Scientist: Which part of the target does this nanobody cover?

Colleague: It lies along a helical stretch and a neighbouring loop of a SmpA/OmlA domain-containing lipoprotein from Xanthomonadaceae. The surface is largely made of small or nonpolar side chains, with a glutamate among them. Every structure and binding outcome here is a prediction, with no affinity measurement behind it.

Scientist: These are the sequences, numbered sequentially along each chain rather than by an antibody scheme.

Target: MHIRILQIFFLVTLTSYSSSAVSSPLLSSLAAELRAMRALPMATPTNARCPSDTAPLIGLSQNQLQVALGKPDFINKSDRSWTYFFTSPVPPHQFGGGYPELSFAIGTTKRVVNVTCHYSR

Starting nanobody: QVQLQESGGGLVQAGGSLRLSCAASGITSKYNIMAWYRQTPGKQRERIAIIGSFGSTAYVDSVKGRFTISRDDAKNTMYLQMNSLIPEDTAVYYCNLILFLEDDEEEFWGRGTQVTVSS

Here is the predicted structure of the unmutated complex.
């Protein structure tokens, strides 16, 4: 009984595990946005905006962030936050085009405890 | 069932403007990405503009400064304002929607609308 249930559960778990690894709809949409911006050739102007509601991002694991968004662009050691810049590569001569800095404060359980988003210069 | 319908294509002289619309029905998630693609015969379909759930936008270099993507979530409609059109903009333009669901992503396409820019 348990072994055969384990085999069926393993197949279902593999399917569910694949889906669950990137399951938060808000995180998935932000990840798709970031990837689309980073795939653009050259320094392309972007007009990214902060999410209006970040509550669904609270409690996500550090691993879920990294799987979906990749390596953070900046890690602030003093408050243990991970920051992602939602822009294409910024050209050296681009001025005045503020873009979101999405920062995740990581608690001691390695889960998101706070999310801030503000526009950079 | 999600359905996408493009409108606003047609024939326009170089230097002119067109506004494309993509009306979406049956959207089941507020977390989604909408995009415009275009395709010329013999070439792969190219994504030229995207707009995120919160209004973020990005463009390929060939259209930046001339094209503006926007969305009206109350009407579930996306727009592409196309200015300073050149003959190289002649293509079939497709609306694209990706819905992000709890354990799935669903992608939908419109039928396309022809844009022809004459010199």
């Amino acid at each position: 009984m348990h072994i055969r249930i384990l085999q069926i559960f393993f197949l279902v778990t593999l399917t569910s595990y694949s889906s669950s690894a990137v399951s938060s709809p808000l995180l998935s949409s932000l990840a798709a946005e970031l990837r689309a911006m980073r795939a653009l050739p050259m320094a392309t102007p972007t007009n990214a905006r902060c999410p209006s509601d970040t509550a669904p991002l609270i409690g996500l694991s550090q691993n879920q962030l990294q799987v979906a968004l990749g390596k953070p662009d900046f890690i602030n050691k003093s408050d243990r936050s991970w920051t992602y810049f939602f822009t294409s590569p910024v050209p050296p001569h681009q001025f005045g085009g503020g873009y979101p800095e999405l920062s995740f404060a990581i608690g001691t359980t390695k889960r998101v405890v706070n999310v801030t988003c503000h526009y950079s210069r | 069932q999600v359905q996408l319908q493009e409108s606003g294509g047609g024939l326009v002289q170089a230097g002119g403007s067109l506004r494309l619309s993509c009306a979406a029905s049956g959207i089941t998630s507020k977390y989604n990405i909408m995009a415009w693609y275009r395709q010329t015969p013999g070439k792969q379909r190219e994504r030229i503009a995207i707009i995120g759930s919160f209004g973020s936008t990005a463009y390929v270099d060939s259209v930046k400064g001339r094209f503006t993507i926007s969305r009206d979530d109350a009407k579930n409609t996306m727009y592409l304002q196309m200015n300073s059109l050149i003959p190289e903009d002649t293509a079939v333009y497709y609306c694209n929607l990706i819905l992000f669901l709890e354990d799935d992503e669903e992608e939908f396409w419109g039928r396309g609308t022809q844009v022809t820019v004459s010199s």

Each candidate is compared with the parent, the best design so far. What does Y31L do in CDR1?

Colleague: It is expected to hurt badly. The binder's Tyr31 rests against the target's Pro25 and Leu26, and with leucine there is no reliable model of the complex. Aromatic rings stack well against proline, so a branched aliphatic side chain may be a poor substitute.

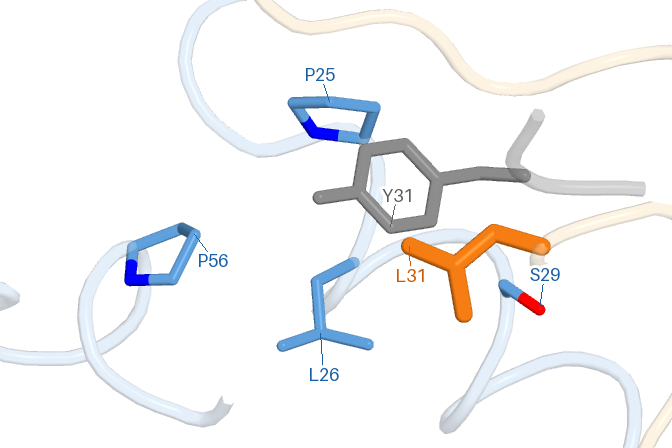
Y31L near target Pro25 and Leu26, with the old side chain gray, the new one orange and target residues blue. Here and below, any dashes link polar atoms that lie close in one sampled model; only those that persist from model to model count as bonds in the text.

Scientist: What about G52R in CDR2?

Colleague: The predicted effect is strongly negative. The binder's Gly52 only grazes the target's Glu33. Arginine might seem a natural partner for that acid, but no convincing bound arrangement emerges, so contacts cannot tell us why it fares poorly.

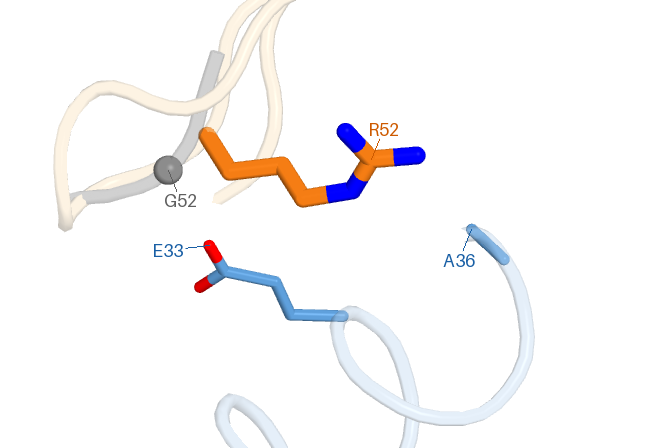
G52R beside target Glu33 and Ala36.

Scientist: And Y31F?

Colleague: Predicted binding is essentially unchanged. Phenylalanine covers the target's Pro25 and Leu26 just as tyrosine does. Taken with the leucine result, this suggests that the ring matters and the hydroxyl is dispensable. The parent keeps Tyr31.

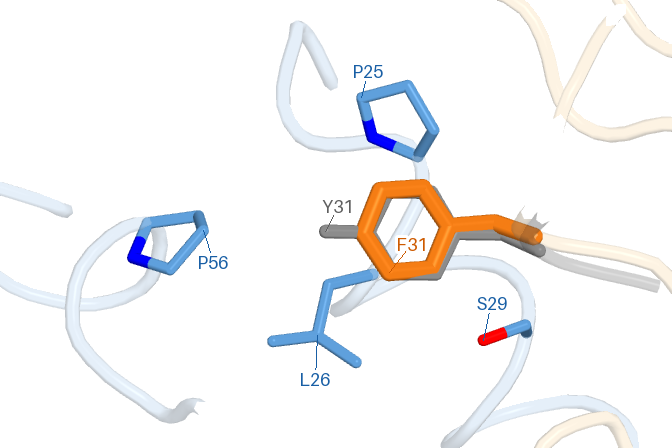
Y31F beside target Pro25 and Leu26.

Scientist: How does F100Q fare in CDR3?

Colleague: It is predicted to impair binding severely. The binder's Phe100 spreads across Pro25, Ser28, Ser29 and Ala32 on the target helix, whereas the glutamine candidate cannot be placed with confidence. Those small residues probably suit a broad nonpolar face better than a flexible amide.

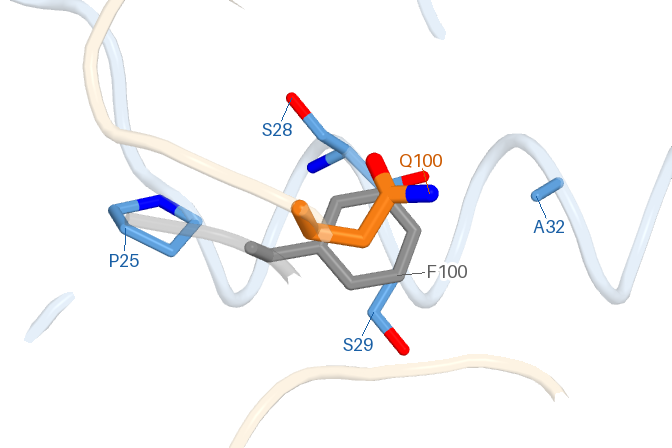
F100Q with target Pro25, Ser28, Ser29 and Ala32.

Scientist: What happens with A58I in CDR2?

Colleague: That swap is expected to help a great deal. The binder's Ala58 scarcely reaches the target's Met37, Leu40, Pro45 and Thr46, while isoleucine settles against Ala36, Met37 and Leu40. It plausibly buries a hydrophobic patch that alanine leaves underfilled. The binder's Thr57 also gains a hydrogen bond to the target's Asn47, though framework Arg47 of the binder loses contact with Ala36. This candidate becomes the parent.

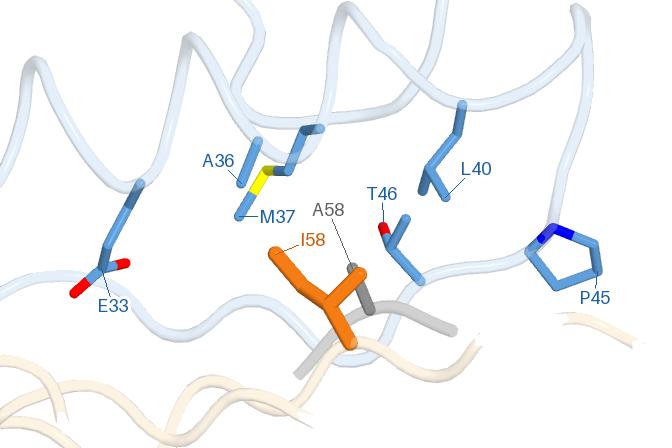
A58I among target Ala36, Met37, Leu40, Pro45 and Thr46.

Scientist: With Ile58 in place, what does F54I do in CDR2?

Colleague: The predicted effect is negative, and large. The binder's Phe54 bridges the target's helix at Leu26 and its loop at Pro51 and Ser52. With isoleucine the binder moves, and the residue meets Leu30, Glu33, Ala48 and Pro51, with backbone hydrogen bonds to Glu33 and Arg49. New bonds form elsewhere too, but the binder's Ser56 and Thr57 lose their links to the backbones of Arg49 and Asn47. The rearrangement may cost more than the new contacts repay.

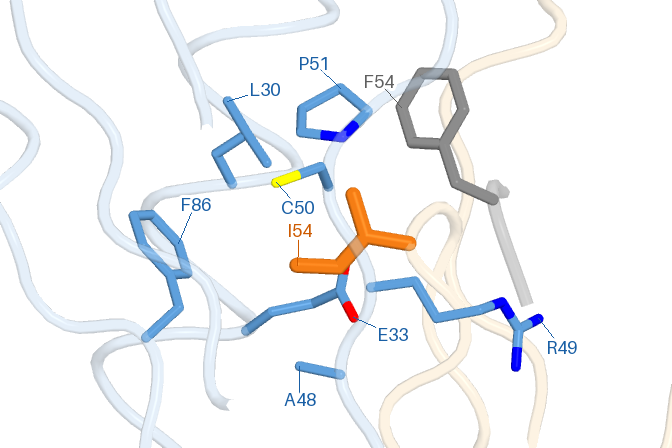
F54I with target Leu30, Glu33, Ala48, Arg49 and Pro51.

Scientist: And F54T at the same position?

Colleague: It is expected to hurt, though less than isoleucine. The binder again changes position, and threonine retains only the target's Pro51, giving up Leu26 and Ser52. In this parent, the ring seems to help hold CDR2 in place.

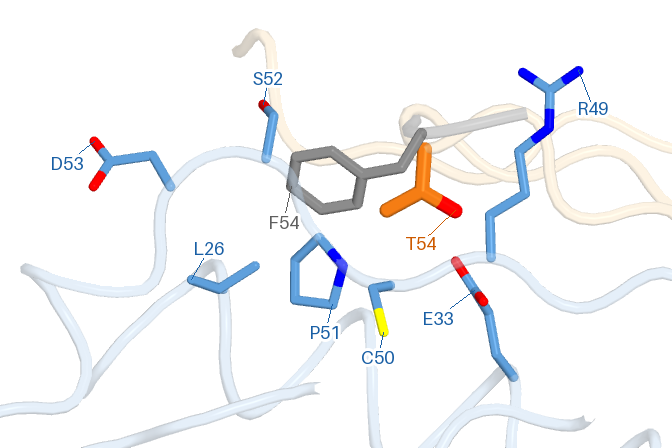
F54T near target Leu26, Pro51 and Ser52.

Scientist: What about S53W, one residue earlier?

Colleague: Binding is predicted to be greatly impaired. The binder's Ser53 makes only glancing contact with the target's Glu33, and tryptophan yields no trustworthy complex. A light contact need not mean spare room, and the indole may simply be too large.

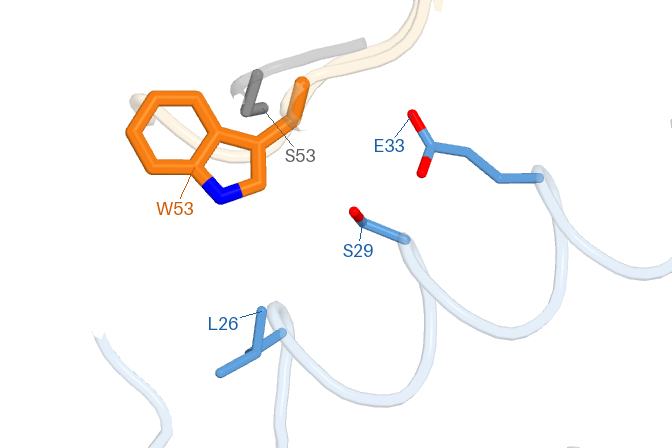
S53W near target Leu26, Ser29 and Glu33.

Scientist: How does I33H in CDR1 compare?

Colleague: Its predicted effect is negative. Histidine touches the target's Ala32 and Glu33, as isoleucine does, but the surroundings change. The binder's Tyr31 reaches Ser29, and its Ser53 forms hydrogen bonds with Ser29 and Glu33. Meanwhile its Phe54 leaves Ser52, and its Ser56 and Thr57 lose their bonds to the target loop's backbone. The gains along the helix apparently fail to offset the losses at the loop.

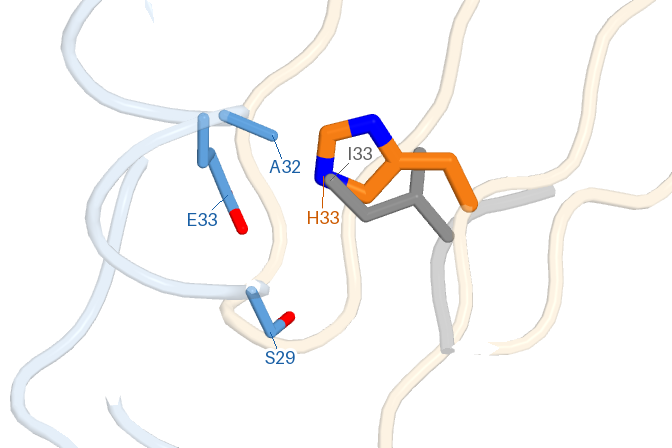
I33H with target Ser29, Ala32 and Glu33.

Scientist: And S56H in CDR2?

Colleague: It is expected to hurt considerably. The binder's Ser56 sits against the target's Ala48 and hydrogen-bonds to both Glu33 and the backbone of Arg49. Histidine leaves the binder without a dependable placement. Although it can form hydrogen bonds, its ring probably cannot fit where the serine does.

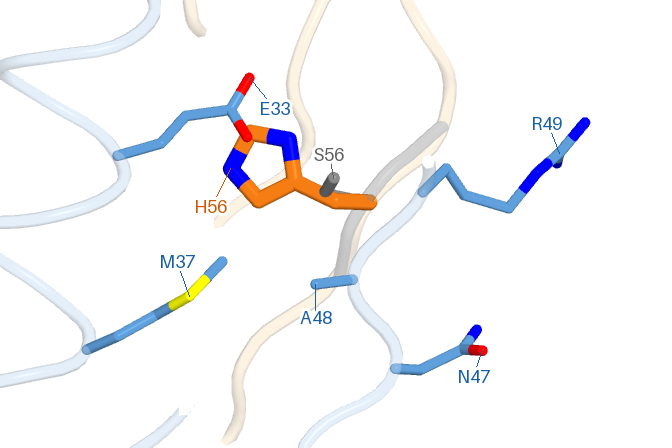
S56H, laid onto the parent's pose, near target Glu33, Ala48 and Arg49.

Scientist: What does I33P do?

Colleague: The prediction is a large negative effect. In the parent, the binder's Ile33 leans on the target's Ala32 and Glu33; with proline, the modelled complex is too uncertain to interpret. Proline restricts the backbone and removes its amide hydrogen, so it could distort the end of CDR1.

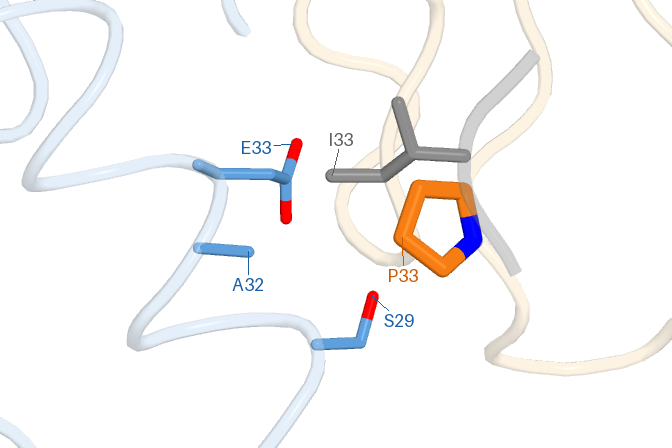
I33P near target Ala32 and Glu33.

Scientist: How about S53F?

Colleague: It is predicted to impair binding sharply. Where serine merely brushes the target's Glu33, Phe53 reaches Leu26 and makes a backbone hydrogen bond to Glu33. The binder is displaced, however, and its Phe54 trades Ser52 for Leu30. Together with tryptophan, this suggests that position 53 has too little room for a ring.

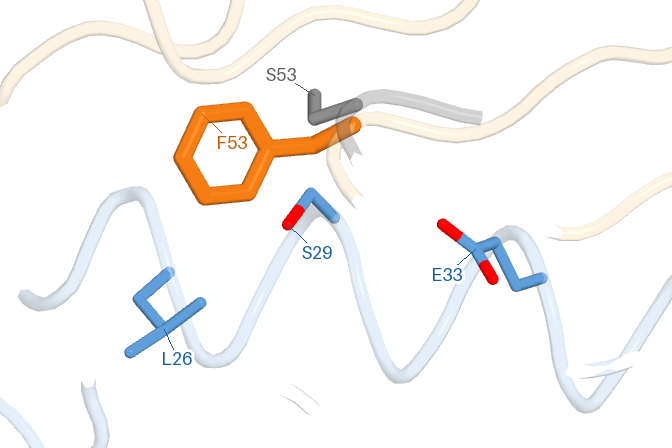
S53F beside target Leu26, Ser29 and Glu33.

Scientist: What is the outcome for S56Y?

Colleague: A large negative effect is predicted. No credible complex appears, so nothing visibly replaces serine's bonds to the target's Glu33 and Arg49. Tyrosine has a hydroxyl too, but carries it much farther from the backbone, on a ring that is probably too bulky here.

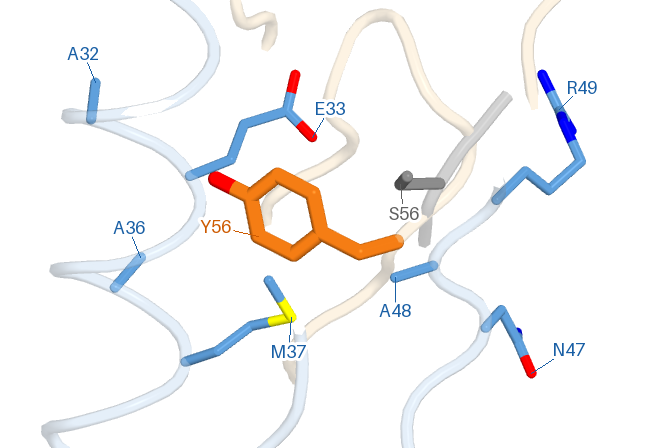
S56Y near target Glu33, Ala48 and Arg49.

Scientist: And S56V?

Colleague: Valine is expected to hurt, though less than the rings. It nestles against the target's Glu33, Met37 and Ala48, but its side chain cannot make serine's hydrogen bonds. The binder slides and gains helix contacts through Tyr31, Ser53 and Phe54, while its Phe54 loses Ser52 and its Thr57 loses the backbone bond with Asn47.

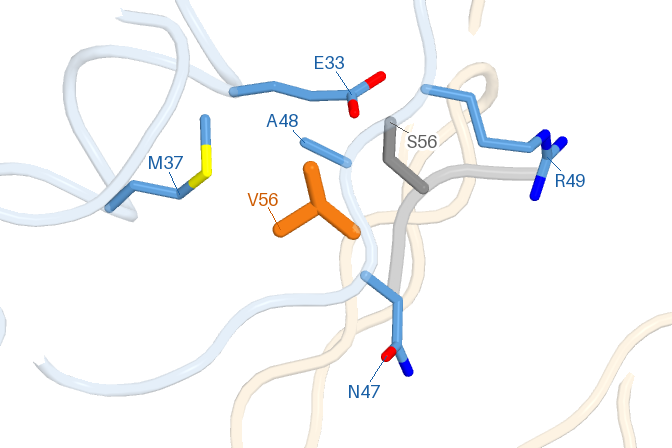
S56V among target Glu33, Met37 and Ala48.

Scientist: What about S56A?

Colleague: This is also predicted to impair binding. Alanine meets the same target residues as valine and bonds to Glu33 through its backbone. The binder resettles, with its Phe54 moving from Ser52 toward Ser29, Leu30 and Glu33. Its Ile33 leaves Glu33, and its Thr57 again loses the backbone bond with Asn47. Since alanine is essentially serine without the hydroxyl, small size alone appears insufficient.

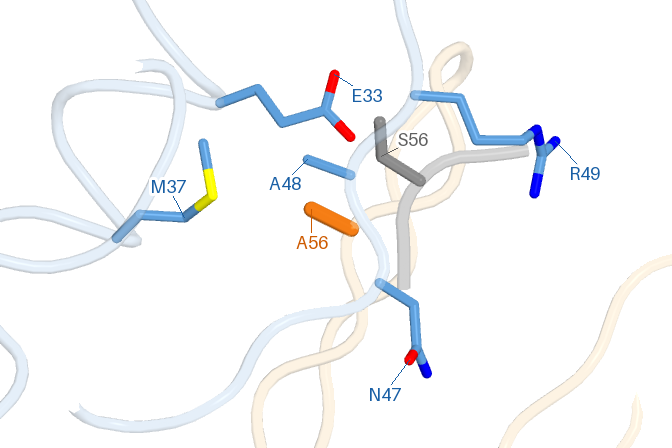
S56A among target Glu33, Met37 and Ala48.

Scientist: How does G52F fare?

Colleague: The predicted effect is positive. The ring lies against the target's Glu33 and Ala36, surface that glycine leaves largely uncovered. The binder's Ser53 gains a hydrogen bond to Ser29, and its Ser56 and Thr57 make new contacts with Asn47. In exchange, its Ile33 comes away from Ala32 and Glu33, and its Ser56 releases Arg49. Given the arginine result in the earlier parent, the benefit probably comes from a flat nonpolar face rather than bulk alone. The new parent carries G52F+A58I.

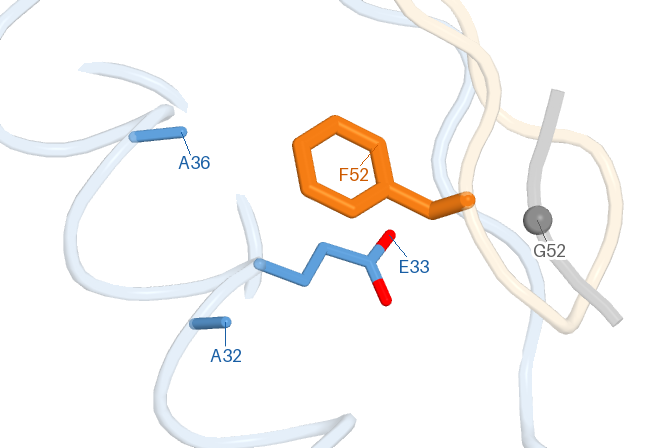
G52F with target Ala32, Glu33 and Ala36.

Scientist: On that parent, what does S56D do?

Colleague: It is expected to hurt substantially. Aspartate keeps serine's contacts with the target's Asn47 and Ala48, and even hydrogen-bonds to their backbones. But it replaces the bond to Glu33 with a negative charge close to that acid, and repulsion is the likely cost.

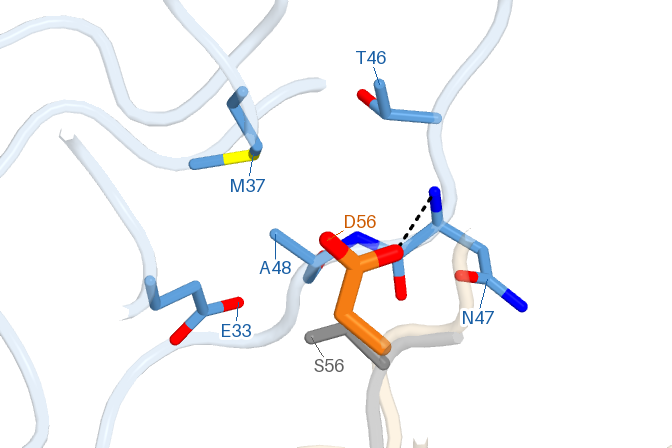
S56D near target Glu33, Asn47 and Ala48.

Scientist: And F100V?

Colleague: Valine is predicted to impair binding heavily. It still touches the target's Pro25, Ser28 and Ser29, but no longer reaches Ala32. The binder repositions: its Glu102 meets Ser23, its Ser56 turns from Asn47 back to Arg49, and its Thr57 alters its bonding with Asn47. With glutamine also faring poorly, the site seems to need the ring's breadth as well as its nonpolar character.

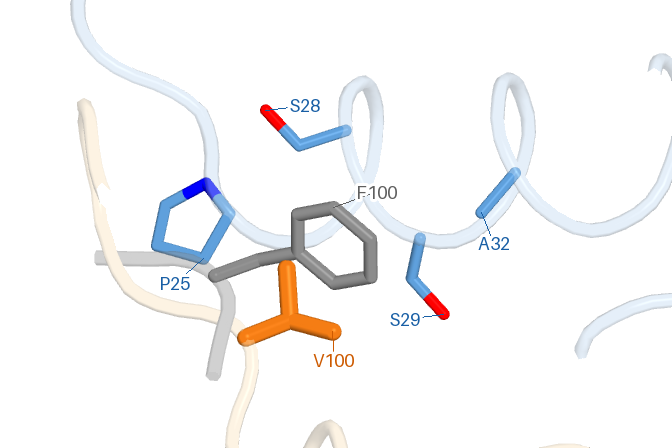
F100V with target Pro25, Ser28, Ser29 and Ala32.

Scientist: What does F54T do now that Phe52 is present?

Colleague: The predicted effect is about neutral. Threonine again gives up the target's Leu26 and Ser52 and keeps Pro51, but now it also hydrogen-bonds to Glu33. The binder's Ser56 and Thr57 regain their bonds to the loop backbone in place of their newer Asn47 contacts, and its Ser53 loses Ser29. Phe52 may steady CDR2 enough to make the second ring less important, so a swap's effect can depend on its neighbours. The parent keeps Phe54.

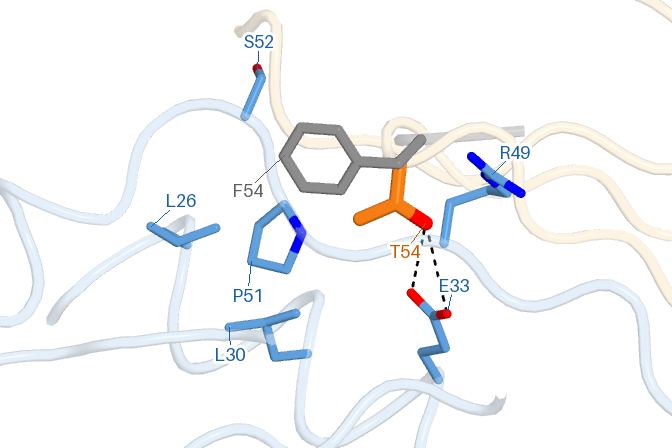
F54T near target Leu26, Glu33, Pro51 and Ser52.

Scientist: Which design comes out best overall?

Colleague: The one carrying G52F+A58I, which is predicted to bind far better than the start and has a confidently modelled interface.

Its sequence is: QVQLQESGGGLVQAGGSLRLSCAASGITSKYNIMAWYRQTPGKQRERIAIIFSFGSTIYVDSVKGRFTISRDDAKNTMYLQMNSLIPEDTAVYYCNLILFLEDDEEEFWGRGTQVTVSS

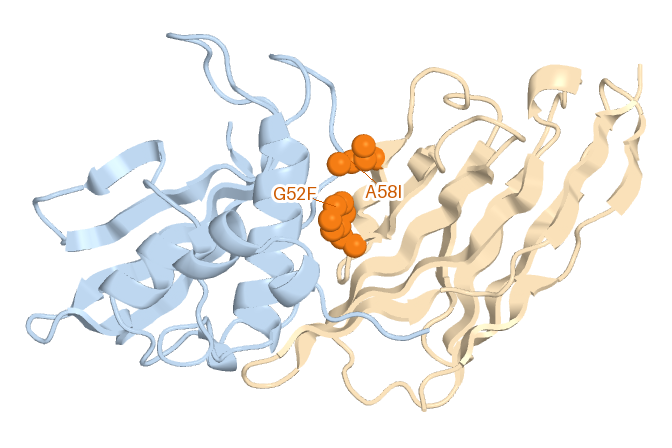
The final complex, with the target pale blue, the binder pale orange and the changed side chains, Phe52 and Ile58, as orange spheres.

Scientist: So what does this target want from a binder?

Colleague: The predictions favor nonpolar cover along its helical surface: an aromatic ring at binder position 31 over Pro25 and Leu26, Phe100 reaching from Pro25 to Ala32, Phe52 against Glu33 and Ala36, and Ile58 against Ala36 and Leu40. The binder's Phe54 bridges to the target loop, although threonine does about as well once Phe52 is present.

Between these they favor small polar residues, with the binder's Ser53 bonding to Ser29, its Ser56 to Glu33 and its Thr57 to Asn47. Serine outperforms every replacement tried at 56. In the final model, CDR3 also reaches the target's N-terminus, including a salt bridge from binder Asp104 to target Arg4, but no swap tests those contacts.

They disfavor rings at binder positions 53 and 56, an acid or a purely nonpolar side chain at 56, arginine at 52 and isoleucine at 54, as well as losing the ring at 31 or 100. Histidine and proline are also disfavored at 33, at least before Phe52 is added. New contacts alone are a poor guide, particularly when they come with a displaced binder and lost bonds to the target loop.